The target was a bacteriocin immunity protein from Lacticaseibacillus camelliae.

Target sequence: MMSKDKAPNLLQQVDQLLADDATPAKEVAILQSAKADLTKHVYEPRVAADLQRQLSPLAARGQLSSAGVHFLSWLAASYHGWGQRGMGMTEL

Starting minibinder sequence: SMRRTFLFAYANAVENGNRENAETLLDALSDMLSRRELERLRRAASGKSGRRELRRVVREIAA

Computed backbone of the complex, before any changes:
Amino acid sequence: MMSKDKAPNLLQQVDQLLADDATPAKEVAILQSAKADLTKHVYEPRVAADLQRQLSPLAARGQLSSAGVHFLSWLAASYHGWGQRGMGMTEL
Amino acid sequence: SMRRTFLFAYANAVENGNRENAETLLDALSDMLSRRELERLRRAASGKSGRRELRRVVREIAA
């Protein structure tokens, strides 16, 4: 059974952040790269994994905007267990 | 791991007085931590002991 309209798509989320004037330049650069990938039809879970990989250091350092934190939270909930298992970022 | 990422992000948000980020991160952590871990984290964040206690608790939970 499939539900087409229940989950917002990744591109919509990225576009919302890019439209927000408060989004910091570092986050804009990451989001613009993700939008380019999505526009070229790169597999969405891979784009999500790349976003998580790029945004996580900012989050861990306290440098991610509030909207960025909400987005990263959404990514983690929406793509949990995908591409993040095992060898990831386990050390400080 | 997003669990470790959010733990350290939470500690930074609390230490910097960023209430909005702290709330969002704690909500996300509620799905990633046990009830006991959450209680430890919340107690450390609300206590008068300061930043060292929160970082210690975060590191222990993240280990």

All structures and binding effects below were computed, and none has been tested by experiment.

## Step 1: N16R

The first substitution was N16R, in binder helix 1, and predicted binding improved. N16 had made no steady contact with the target. Arginine packed against the target's loop residue G62 and hydrogen-bonded to its backbone, probably because the longer side chain could reach that far. N16R was carried into the parent sequence, the best design so far.

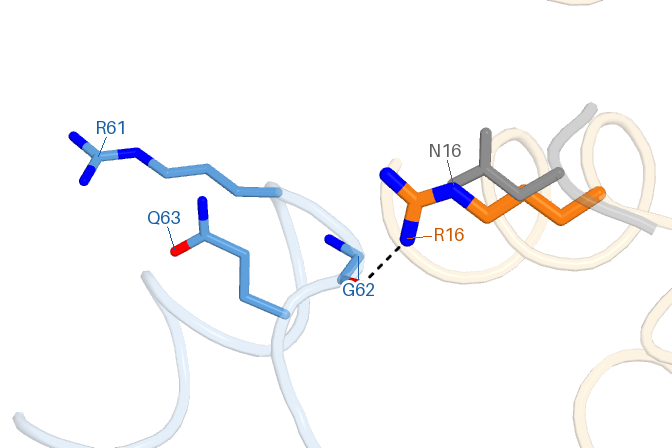
N16R near target R61, G62 and Q63, with the old side chain gray, the new one orange and target residues blue. Dashes in these pictures mark polar contacts in a single prediction; some don't hold up in repeat predictions, and the text doesn't count them.

## Step 2: L25Y and M32Y

When L25Y and M32Y were introduced in helix 2, the modeled complex was tighter. Y25 lay against target V69, as leucine had, while Y32 reached target H80 from a position with no steady contact before. Binder T5 gained a hydrogen bond to target S56, and binder T24 lost one to H70. Neither tyrosine could be credited alone, and both were kept.

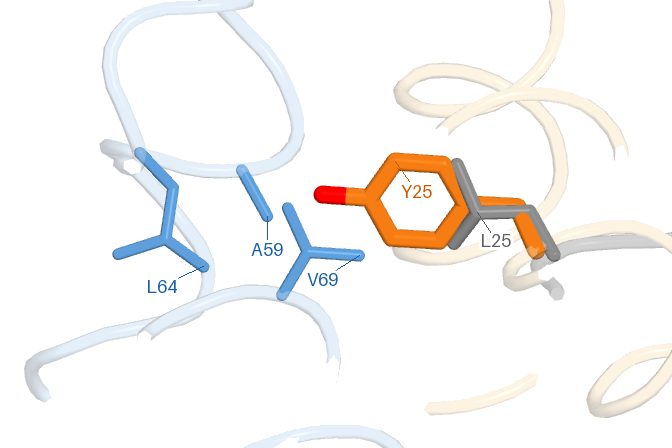
L25Y beside target A59, L64 and V69.

## Step 3: T5V

Against the updated parent sequence, the predicted outcome for T5V in helix 1 was a loss. Valine, similar to threonine in shape but lacking its hydroxyl, still touched target S56 but could not hydrogen-bond to it. Binder E20 also lost its bond to target H70. Threonine's polarity may have helped here, and T5 stayed.

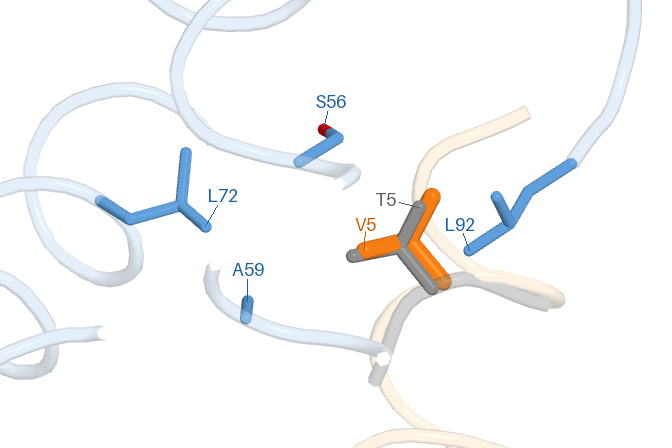
T5V among target S56, A59, L72 and L92.

## Step 4: N21L

Next came N21L in helix 2, and predicted binding worsened sharply. N21 had hydrogen-bonded to target S66 and rested against V69, whereas the variant could not be placed reliably on the target. Leucine has no polar side-chain atoms, which suggested that the amide helped position the helix. N21 was retained.

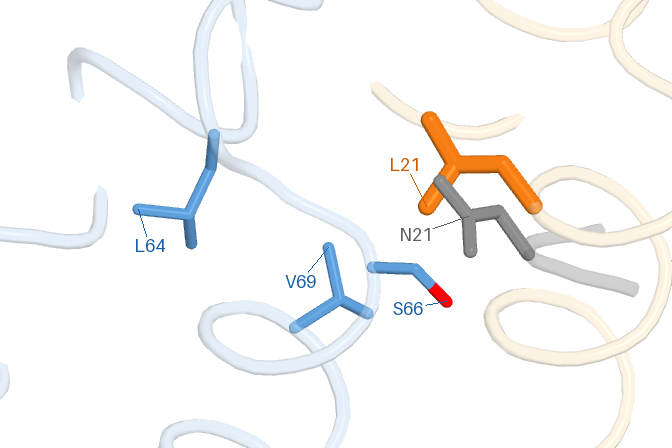
N21L near target L64, S66 and V69.

## Step 5: F6N and Y25R

With F6N in helix 1 and Y25R in helix 2, the complex was predicted to be much weaker. F6 had covered target L72 and A76, and Y25 had covered V69. The variant had no dependable binding position. Polar or charged groups plausibly suited this nonpolar surface poorly, but the two effects could not be separated. Both were dropped.

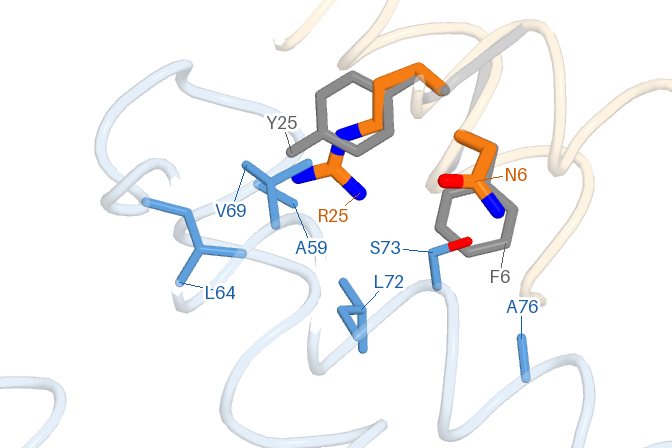
Y25R and F6N, laid onto the earlier design's pose, with target A59, L64, V69, L72, S73 and A76.

## Step 6: F8G

The computed result for F8G in helix 1 was a loss. The ring had leaned on target A60, which glycine only grazed, and binder E20 lost its bond to H70. Reduced packing or glycine's lower helix propensity could have been responsible. F8 remained.

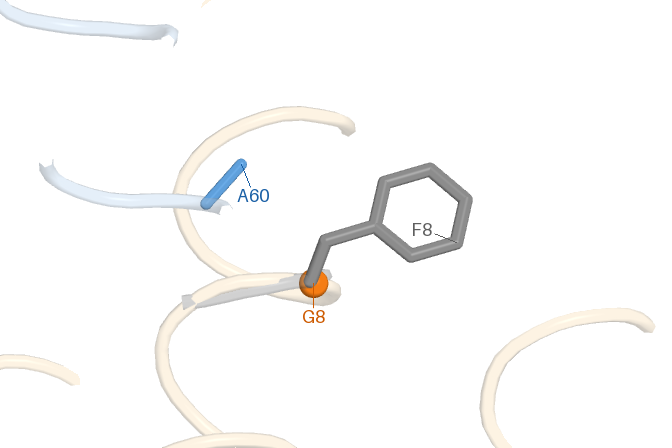
F8G next to target A60.

## Step 7: T5L

For T5L, predicted binding fell steeply. Leucine gave up the hydrogen bond to target S56, though it still touched that residue and also reached A60 and L92. Elsewhere, binder A9 lost its packing on A59, R16 its packing on G62, and E20 its bond to H70. The bulkier side chain seemed to make local contacts by displacing others, and it was discarded.

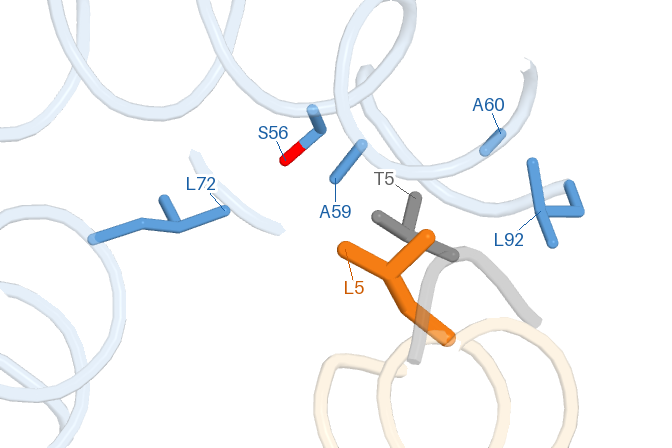
T5L among target S56, A59, A60, L72 and L92.

## Step 8: F8Y and Y25R

Introducing F8Y with Y25R gave a far weaker predicted complex. Its orientation was too uncertain to show what replaced the contacts of F8 with target A60 and Y25 with V69. Y25R was shared with step 5, making arginine a suspect, but it was never tried alone. The parent sequence stood.

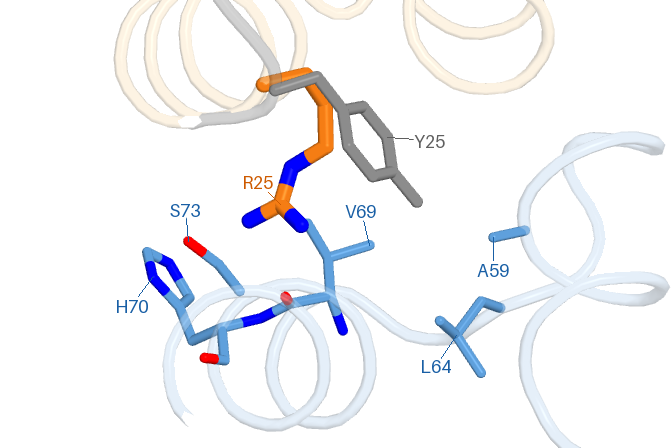
Y25R, laid onto the earlier design's pose, with target A59, L64, V69, H70 and S73.

## Step 9: F6W and N18S

The predicted outcome for F6W with N18S was a large loss. F6 had sat on target L72 and A76, while N18, in a binder loop, had only brushed S66. No trustworthy arrangement emerged for the variant. Tryptophan may have been too large, although an effect of N18S on the loop could not be excluded. Neither was adopted.

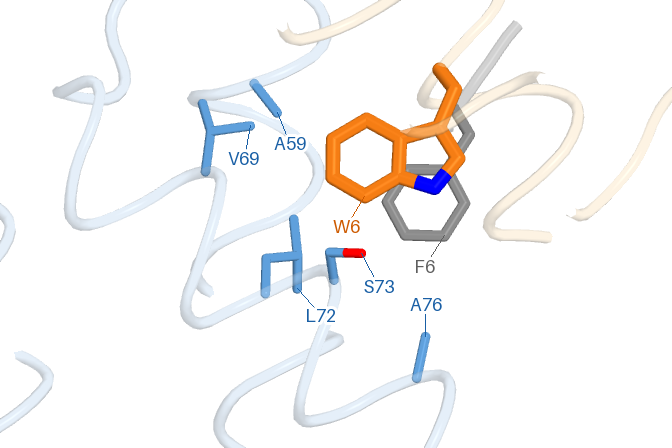
F6W among target A59, V69, L72, S73 and A76.

## Step 10: Y25F

This step tested Y25F, and modeled binding worsened greatly. Phenylalanine kept the contact with target V69 and added A59, but the bonds from binder T5 to S56 and E20 to H70 disappeared. Only a hydroxyl had been removed, so that group appeared important, though these contacts did not show why. Y25 stayed.

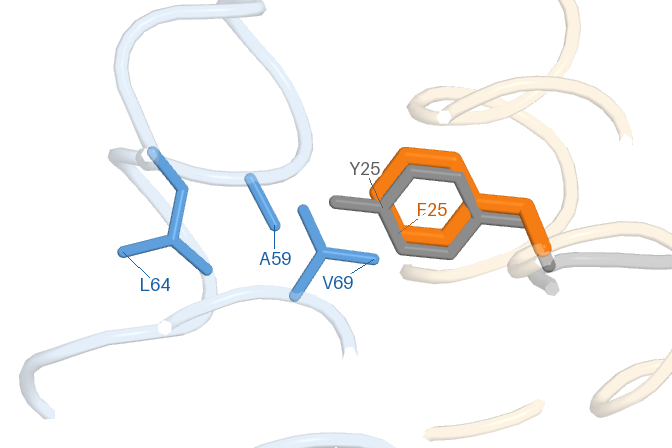
Y25F beside target A59, L64 and V69.

## Step 11: A9S

When A9S was made in helix 1, the complex was predicted to be weaker. Serine touched target A59, as alanine had, and added hydrogen bonds to the backbone of A59 and A60. Those bonds did not explain the result; perhaps the larger side chain was crowded, or its hydroxyl costly to bury. A9S was set aside.

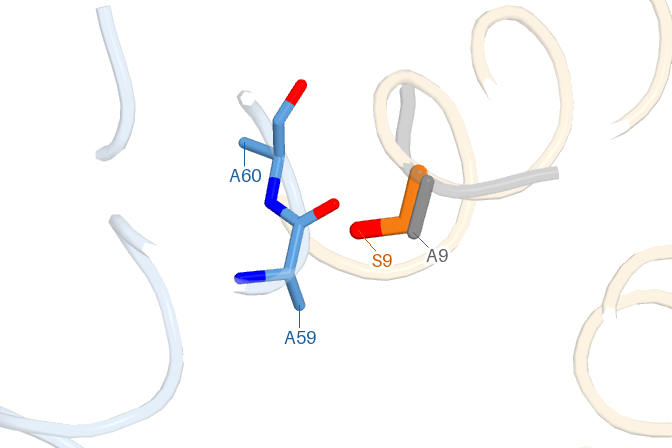
A9S against target A59 and A60.

## Step 12: M2L and A28E

Relative to the parent sequence, M2L with A28E was a large predicted loss. M2 in helix 1 had contacted target Q52 and L72, and A28 in helix 2 had lightly touched S73. The variant's placement was unresolved. Either leucine's branching or glutamate's size and charge might have interfered, and both were left out.

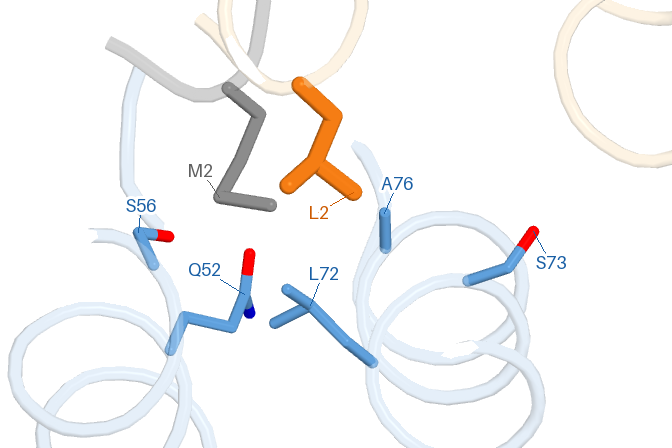
M2L among target Q52, S56, L72, S73 and A76.

## Step 13: Y25M

Y25M followed, and predicted binding dropped substantially. Methionine still met target V69, but binder T5 lost its bond to S56, R16 a bond to the R61 backbone, and Y32 its contact with H80. As with phenylalanine, nonpolar contact with V69 seemed insufficient to replace tyrosine, which was retained.

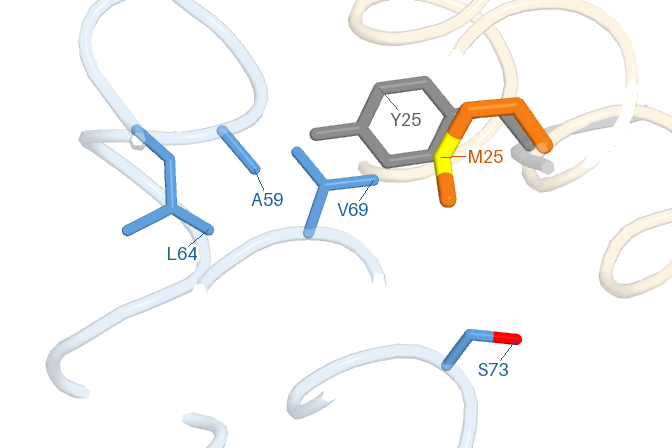
Y25M near target A59, L64, V69 and S73.

## Step 14: A9G

With A9G, the modeled complex was tighter. Alanine's packing on target A59 gave way to a hydrogen bond between the backbones of G9 and A60. Binder T5 gained contacts with A59 and A60 but lost its S56 bond, which was thus apparently dispensable. F6 exchanged A76 for S73, and M2 left Q52. Removing the methyl group probably let helix 1 approach more closely, consistent with the loss seen for the larger serine. A9G joined the parent sequence.

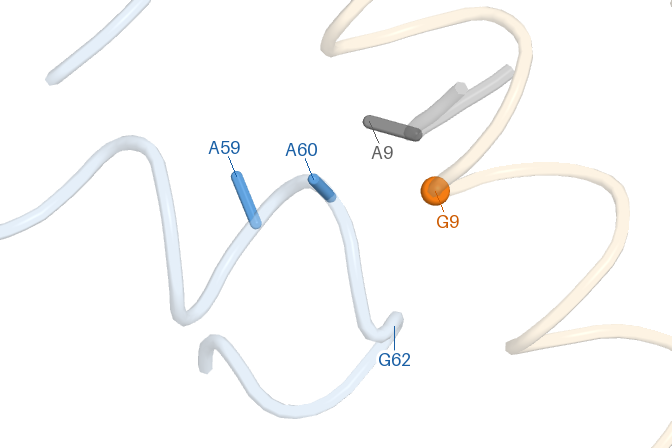
A9G near target A59, A60 and G62.

## Step 15: Y25S

On this new parent sequence, Y25S was a large computed loss. Y25 now hydrogen-bonded to the backbone of target A59 and L64 and lay against A59, G62 and V69. Serine only skimmed V69. Binder R16 lost Q63, N21 bonded to S66 through its backbone instead of its side chain, and new contacts from F8 and E20 did not compensate. Together with Y25F and Y25M, this suggested that the position needed both a ring and a hydroxyl at its tip. Y25 was kept.

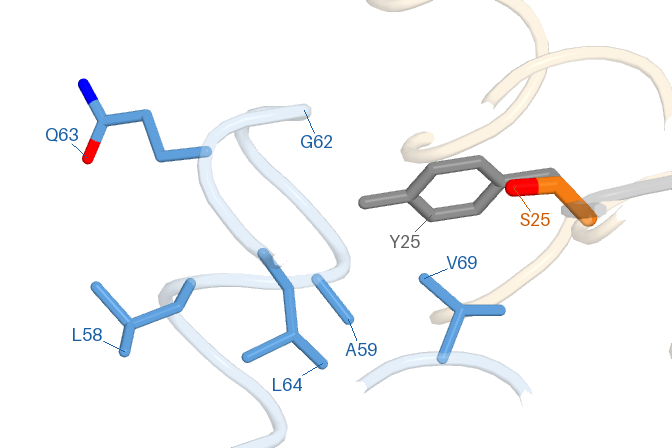
Y25S among target L58, A59, G62, Q63, L64 and V69.

## Step 16: T5S and E20V

For T5S with E20V, predicted binding worsened markedly. T5 had touched target S56, A59 and A60, whereas serine kept only A60. Position 20 in helix 2 made only glancing contact with S66 before and after. Binder F6 and F8 picked up A59 and A60, respectively, and R16 traded Q63 packing for a bond to the G62 backbone. Threonine's missing methyl may have mattered, but E20V was not tested separately. Neither was carried forward.

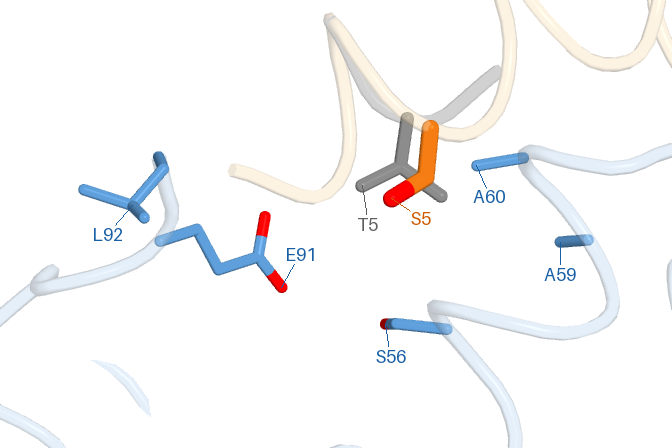
T5S among target S56, A59, A60, E91 and L92.

## What the predictions favored

The best design came from step 14 and carried A9G, N16R, L25Y and M32Y. It had a confidently modeled interface and far better predicted binding than the start.

Final sequence: SMRRTFLFGYANAVERGNRENAETYLDALSDYLSRRELERLRRAASGKSGRRELRRVVREIAA

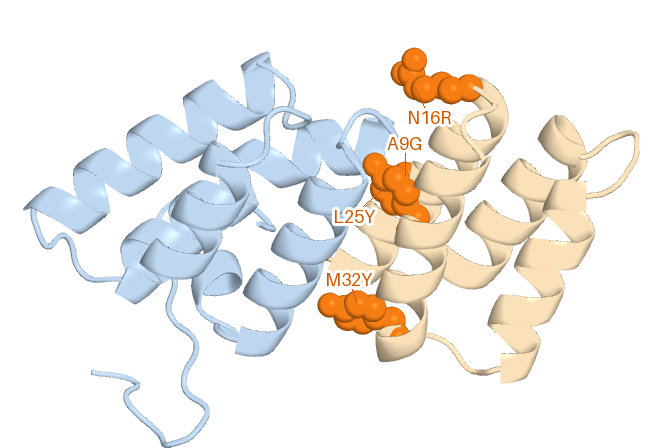
The final complex, with the target pale blue, the binder pale orange and side chains that differ from the start as orange spheres.

The predictions favored a binder that closely followed the exposed backbone of target A59 through L64. G9 allowed a backbone bond to A60, while the polar side chains of N12 and R16 bonded to the backbone of A60 and R61, respectively. From helix 2, an amide at N21 engaged L64 and S66, and Y25 combined backbone bonds with ring packing on A59, G62 and V69.

Around this core, nonpolar M2 and F6 covered target L72, a compact threonine at position 5 fitted against S56, A59 and A60, and T24 met S66, V69 and H70. Y32 had no steady contact in the final model, so its contribution remained uncertain.

The computed results argued against replacing Y25, putting leucine at 21, valine or leucine at 5, or glycine at 8, and enlarging position 9. Substitutions at 2, 6, 18, 20 and 28 appeared only in unfavorable pairs, leaving their individual costs unknown. Extra contacts at one position were no advantage when the surrounding fit suffered.